# Fitting an antibody to a charged helical surface

A helical surface rich in lysine, aspartate and polar amides is an awkward thing to bind. Water already serves these groups well, so a binder must replace the hydrogen bonds it displaces while finding enough nonpolar surface to bury. The target here, a DUF5082 domain-containing protein from an Erysipelotrichaceae bacterium, poses that problem along its helices and a connecting loop.

Target sequence, possibly one domain of the full protein: MSDIFKDLEDVVSDVVKDVEKNLNKLGEKIDKESKKLDIKSQIGNHERKIRQNYTKLGKAYYNNLENNESMTQVDIIVDSIKANLKVVELLKKQLDDLD

Starting antibody Fv: VH: QVQLQESGPGLVKPSETLSLTCTVSGGSISDYFWTWIRQPPGKGLEWIGYIDFSGFTRYNPSLKSRVTISVDTSKSQFSLKLSSVTAADTAVYYCATLGFVGDTDVYGMDVWGHGTTVTVSS VL: DIQMTQSPSSVSASVGDRVTITCRASQGINKSLAWYQQKPGKAPKLLIYAASSLQSGVPSRFSGSGSGTDFTLTISSLQPEDFATYYCQQLSSSLLTFGQGTKVEIK

All structures and binding changes here come from computation, with no laboratory measurement behind them. The prefixes H: and L: mark the antibody's heavy and light chains, and unprefixed residues belong to the target. Numbering runs sequentially along each chain, not by an antibody scheme. Each variant is built on and compared with the parent, the best design up to that point.

## H:V106T

The first mutation gives H:Val106, in CDR-H3, a hydroxyl in place of a methyl group. The valine has no contacts to describe, because the starting antibody cannot be placed reliably on the target.

Predicted binding is far stronger, and the variant becomes the parent. The antibody now settles into a defined position, yet H:Thr106 only grazes Lys56 and Gln73. A polar residue may suit those neighbours better, but such faint contact does not explain so large a change.

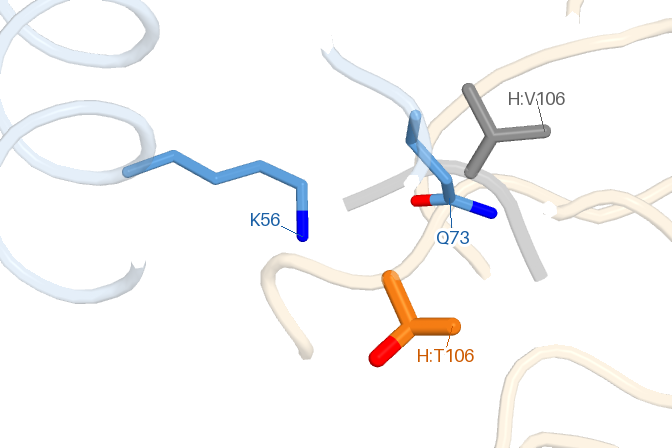
H:V106T near Lys56 and Gln73, with the earlier binder overlaid on the new pose, the old side chain gray, the new one orange and target residues blue. These views use one predicted model apiece and draw its polar contacts as dashes; the text goes by what most predictions agree on, which may be fewer bonds.

## L:S93W

L:Ser93 in CDR-L3 makes only glancing contact with Asp75 and Ile76. This variant replaces it with tryptophan.

It scores below the parent in the prediction and is dropped. The indole lies against Asp75, while neighbouring L:Ser92 trades packing on Thr72 for a hydrogen bond. Covering a carboxylate with a mostly nonpolar ring may cost more in lost hydration than it returns.

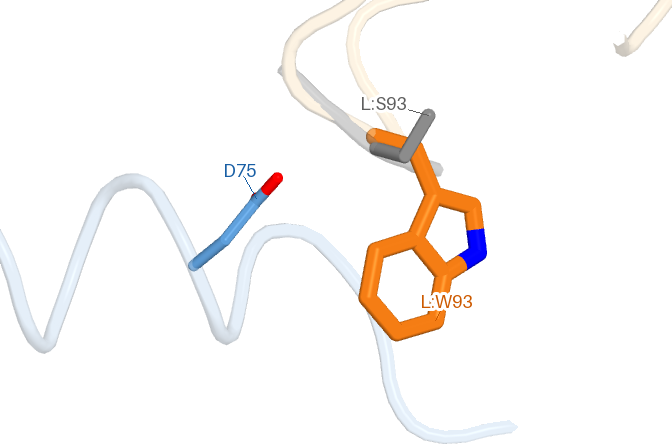
L:S93W beside the target's Asp75.

## H:S30A + H:Y50F + L:S92K

Three hydroxyls go at once. H:Ser30 in CDR-H1 brushes His46 and Lys49, and H:Tyr50 in CDR-H2 hydrogen-bonds to Asp79. L:Ser92 rests on Thr72 and pairs backbone to backbone with Gln73.

Computed binding goes down, so the parent stays. L:Lys92 forms a salt bridge with Asp75, but neither H:Ala30 nor H:Phe50 keeps a stable contact. The antibody shifts, bringing CDR-H2 onto Lys49 and taking H:Phe33 off Asp79 and Ser80. The new charge pairs apparently fail to repay these losses, though no single mutation can be blamed.

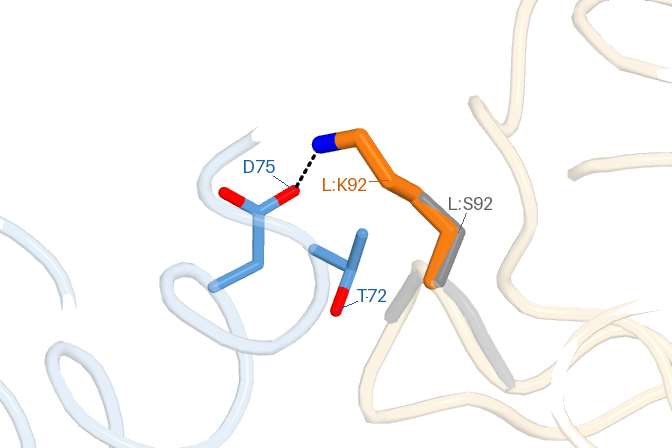
L:S92K with Thr72 and Asp75, the earlier binder overlaid on the new pose.

## H:S54V

H:Ser54 in CDR-H2 sits against Ala83, a small nonpolar spot on the target helix. Here it becomes valine.

The mutation is predicted to improve binding and is carried forward. H:Val54 keeps the Ala83 contact and also reaches Lys86. Its branched hydrocarbon probably suits the alanine methyl and the lysine's aliphatic stem better than a hydroxyl does.

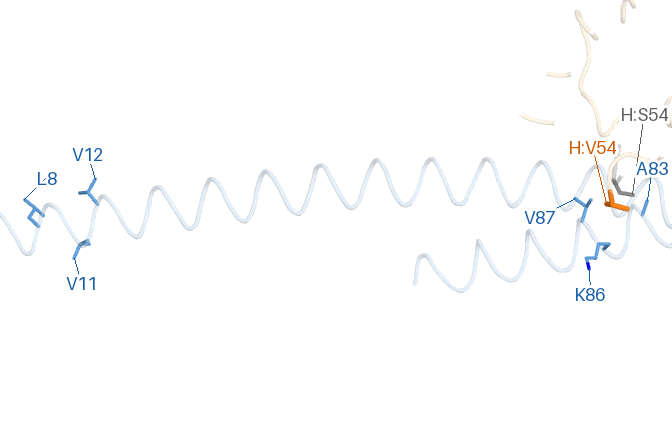
H:S54V with Ala83, Lys86 and Val87 among the surrounding target residues.

## H:D52Y + L:S92H

H:Asp52, also in CDR-H2, holds a charged side chain against Ala83. L:Ser92 still has its Thr72 packing and its backbone pairing with Gln73. Both positions receive rings.

The pair comes out ahead in the prediction, giving a new parent. H:Tyr52 packs against Ala83 and Asn84 and hydrogen-bonds to Lys49 and Asn84. Nearby, H:Phe53 meets His46, and H:Val54 moves from Lys86 to Val87. L:His92 preserves the serine's contacts and adds a hydrogen bond to Thr72. Both rings combine packing with polar bonding, a plausible fit for this mixed surface, but the variant cannot divide the credit.

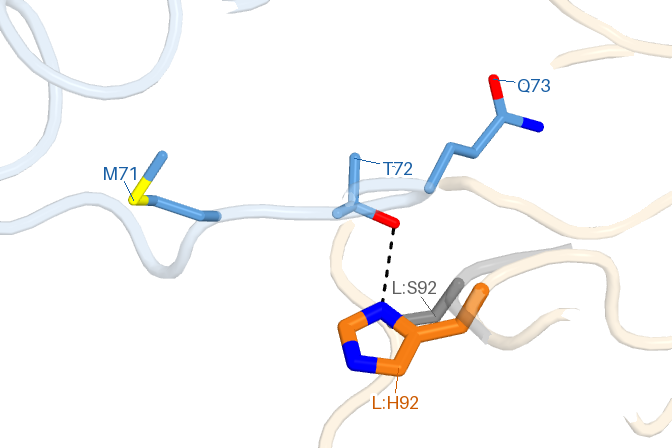
L:S92H alongside Met71, Thr72 and Gln73.

## L:L91Y

L:Leu91 in CDR-L3 hydrogen-bonds to Gln73 through its backbone. The mutation swaps its side chain for tyrosine's.

Predicted binding is much weaker, and leucine stays. L:Tyr91 retains the backbone bond and even adds packing on Gln73, so the target contacts do not account for the drop. One possibility is that leucine's shape supports the antibody's own loops.

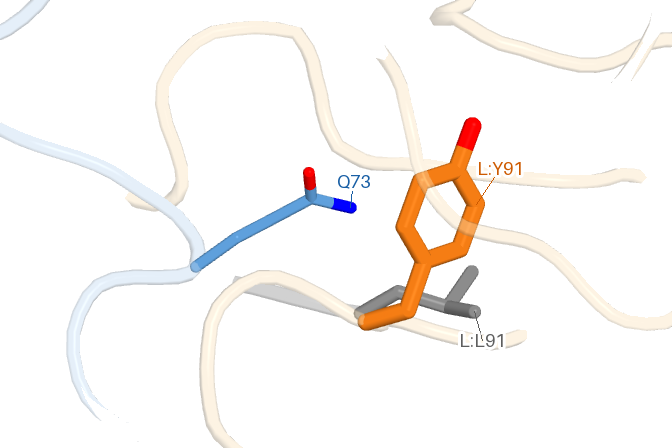
L:L91Y next to Gln73, with the earlier binder superimposed on the new pose.

## H:S30D + H:T106H + L:S94R

In the current parent, the backbone of H:Ser30 bonds to Lys49, and H:Thr106 skims Lys56 and Gln73. L:Ser94 in CDR-L3 hydrogen-bonds to Asp75 through both backbone and side chain.

Computed binding goes up, and all three mutations are kept. H:Asp30 packs against His46 and hydrogen-bonds to it, while H:His106 remains as lightly engaged as the threonine. L:Arg94 keeps the backbone bond, lies along Asp75 and forms a salt bridge with Asp79. H:Arg58 also ends up near the like-charged Lys82. The salt bridge is a tempting explanation, but any of the three could be responsible.

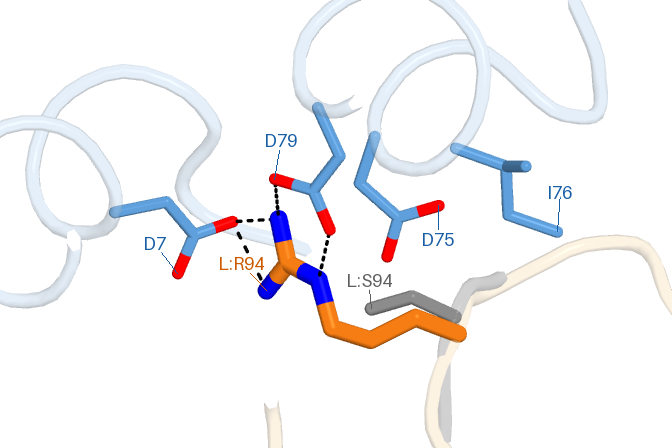
L:S94R near Asp75, Ile76 and Asp79, the earlier binder overlaid on the new pose.

## L:R94S

This variant returns L:Arg94 to serine, removing the side chain that lies along Asp75 and pairs with Asp79.

Predicted binding is essentially unchanged, and the parent keeps its arginine. Serine regains its side-chain bond to Asp75, and H:Arg58 no longer crowds Lys82. These changes may offset the lost salt bridge. Either way, arginine is unlikely to be the main source of the preceding gain.

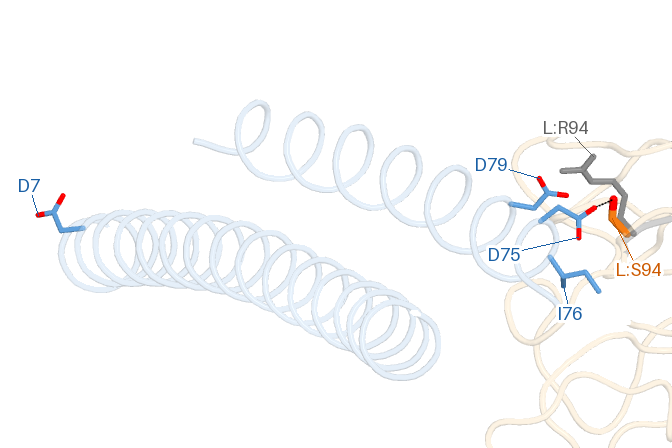
L:R94S near Asp75, Ile76 and Asp79.

## H:F53Y + H:L98I + L:N30Y

H:Phe53 packs against His46 and Val87, while H:Leu98 in CDR-H3 just reaches Ile76. L:Asn30 in CDR-L1 rests on Thr72 and hydrogen-bonds to the backbone of Ser70.

Together these mutations are predicted to impair binding, and none is kept. H:Tyr53 adds a hydrogen bond to His46, and H:Ile98 loses touch with the target. L:Tyr30 spreads over Glu69, Ser70 and Thr72, bonding to Glu69 instead of the Ser70 backbone. Salt bridges to Lys49 and Lys56 appear elsewhere. The interface looks richer, so the contacts leave this result largely unexplained.

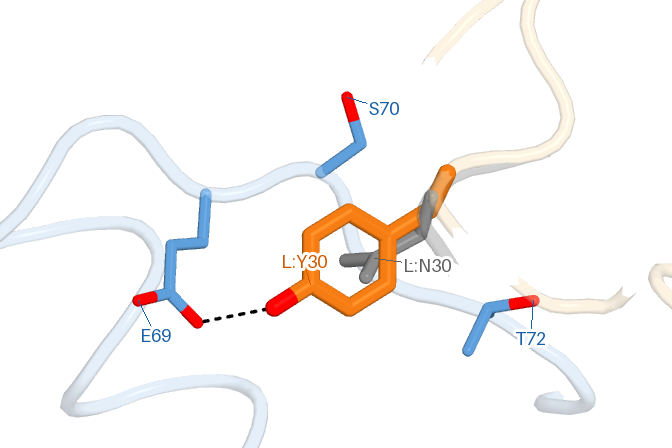
L:N30Y by the target loop residues Glu69, Ser70 and Thr72.

## H:Y50F + H:D105S + L:S32A

H:Tyr50 hydrogen-bonds to Asp79, and L:Ser32 in CDR-L1 does the same with Thr72. H:Asp105 in CDR-H3 packs against Lys56 and bonds to it through its backbone.

The variant comes out behind in the prediction and is set aside. H:Phe50 hardly reaches Asp79, L:Ala32 merely packs on Thr72, and H:Asp30 loses its bond to His46. H:Ser105 keeps the Lys56 contacts but lacks the complementary charge. The missing hydrogen bonds are a likely cause. H:Y50F has now appeared in two variants with weaker predicted binding, though always with other mutations.

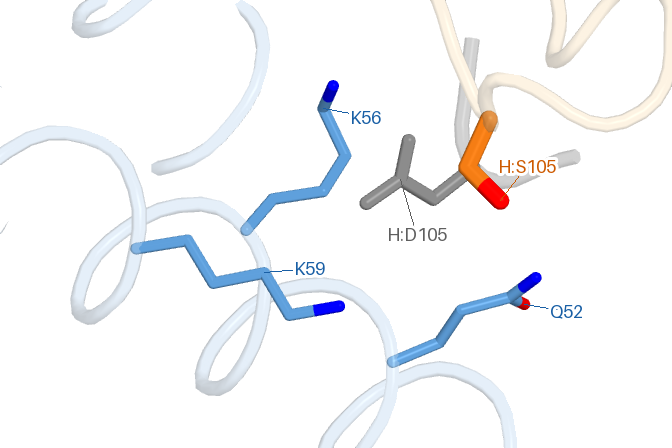
H:D105S with Gln52, Lys56 and Lys59.

## H:D105E + L:N30K + L:L91M

All three positions take longer, more flexible side chains. In the parent, H:Asp105 engages Lys56, L:Asn30 holds Ser70 and Thr72, and the backbone of L:Leu91 bonds to Gln73.

Computed binding falls sharply, leaving the parent in place. L:Lys30 gains a salt bridge with Glu69, and the backbone bonds survive, but neither H:Glu105 nor H:Phe100 packs against Lys56. That loss may matter. So may replacing L:Leu91, which also accompanies a large drop when the substitute is tyrosine.

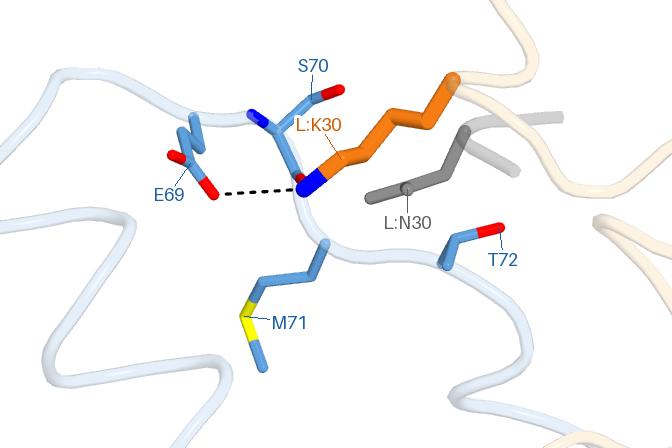
L:N30K with Glu69, Ser70, Met71 and Thr72.

## H:D30N

H:Asp30 packs against His46 and hydrogen-bonds to it. Asparagine keeps the shape while removing the charge.

The prediction puts this variant about level with the parent, which is retained. H:Asn30 leaves His46 and bonds to Lys49 through its backbone, while H:Asp31 gains a salt bridge with Lys49. This edge of the interface seems to have interchangeable polar arrangements.

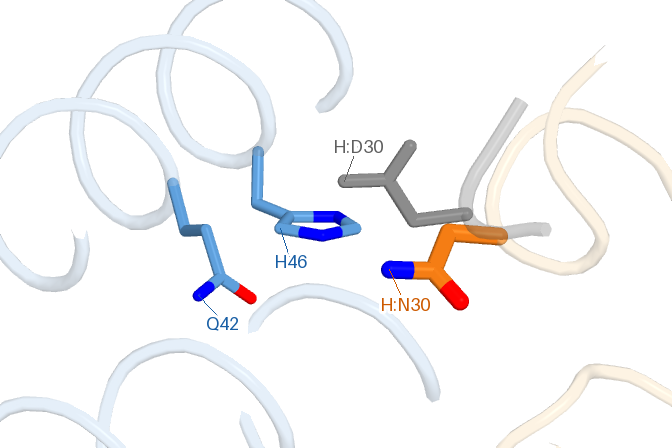
H:D30N with Gln42 and His46.

## H:Y52S

H:Tyr52 now covers Ala83, Asn84 and Val87 and hydrogen-bonds to Asn84. Serine keeps a hydroxyl but removes the ring.

Predicted binding is weaker, so tyrosine stays. H:Ser52 scarcely reaches Ala83, and although H:Val54 picks up contact there, H:Phe100 loses its packing on Lys56. This single mutation supports a real role for tyrosine in the model, probably because it both covers the patch and reaches Asn84.

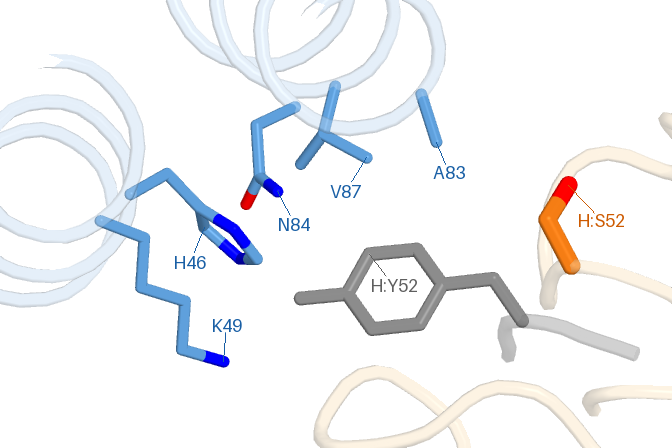
H:Y52S with His46, Lys49, Ala83, Asn84 and Val87.

## H:V54A + L:R94S

H:Val54 packs against Val87, and L:Arg94 engages Asp75 and Asp79. Both side chains are shortened.

The combination scores below the parent in the prediction and is not kept. H:Ala54 makes no lasting contact, H:Phe53 slips off His46, and L:Ser94 again bonds to Asp75. Since L:R94S alone makes little difference in this parent, the lost valine packing is the likelier cause.

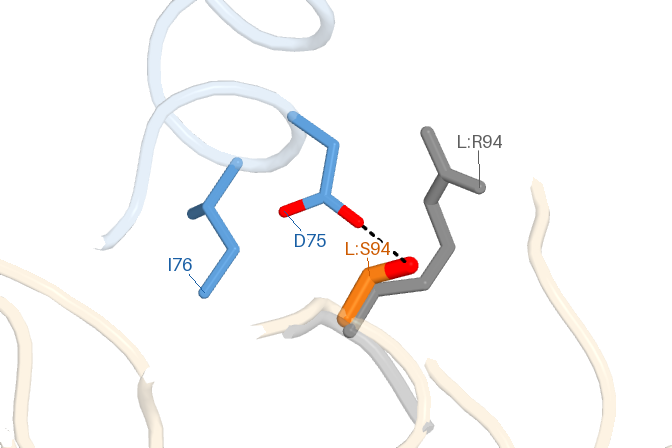
L:R94S with Asp75 and Ile76, the earlier binder superimposed on the new pose.

## H:Y50A + H:Y107L

H:Tyr50 supplies its hydrogen bond to Asp79. H:Tyr107 in CDR-H3 packs against Gln73, Ile76 and Ile77, hydrogen-bonds to Asn53 and Ser80, and bonds to Gln73 through its backbone. Both become aliphatic.

Computed binding drops steeply, and the variant is discarded. The antibody no longer has a reliable position on the target, so no new contacts can be assigned. The broad reach of H:Tyr107 makes its loss the stronger suspect, but the two mutations are not separated.

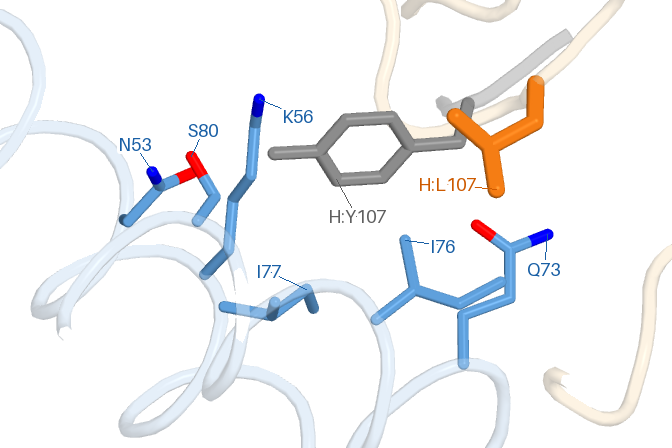
H:Y107L with Asn53, Lys56, Gln73, Ile76, Ile77 and Ser80.

## The resulting design: H:S30D + H:D52Y + H:S54V + H:V106H + L:S92H + L:S94R

The best design overall is the parent established by H:S30D + H:T106H + L:S94R. Its predicted binding is far stronger than the starting antibody's, and its interface is modelled with confidence.

Final sequence: VH: QVQLQESGPGLVKPSETLSLTCTVSGGSIDDYFWTWIRQPPGKGLEWIGYIYFVGFTRYNPSLKSRVTISVDTSKSQFSLKLSSVTAADTAVYYCATLGFVGDTDHYGMDVWGHGTTVTVSS VL: DIQMTQSPSSVSASVGDRVTITCRASQGINKSLAWYQQKPGKAPKLLIYAASSLQSGVPSRFSGSGSGTDFTLTISSLQPEDFATYYCQQLHSRLLTFGQGTKVEIK

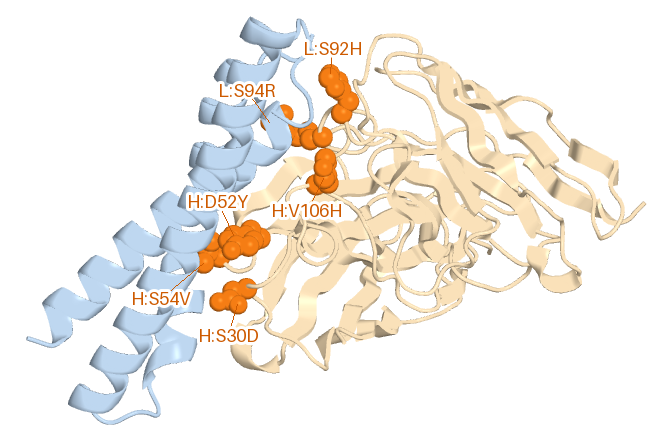
The final complex, with the target pale blue, the antibody pale orange and side chains that differ from the start as orange spheres.

## What this target wants

The predictions favor tyrosines where packing and hydrogen bonding are available together. H:Tyr107 spans Ile76, Ile77 and their polar neighbours, H:Tyr50 bonds to Asp79, and H:Tyr52 covers Ala83, Asn84 and Val87. Nonpolar side chains complete that patch, with H:Phe53 and H:Val54 on Val87. H:Phe33, H:Phe56 and H:Arg58 surround Asp79, while H:Phe100 and H:Asp105 meet Lys56, though most of these are never varied. At H:106, threonine and histidine both serve despite little direct contact.

The target's Ser70 to Asp75 stretch is held by backbone hydrogen bonds and modestly sized polar side chains at L:Asn30, L:Ser32 and L:His92. Leucine is preferred at L:91. There is more freedom at H:30, which accepts aspartate or asparagine, and at L:94, which accepts arginine or serine.

The predictions argue against stripping the interface tyrosines, shrinking H:Val54, or putting bulky aromatics at L:91 or L:93. They also give little reason to chase salt bridges, which repeatedly appear in variants whose computed binding is no better, and often worse.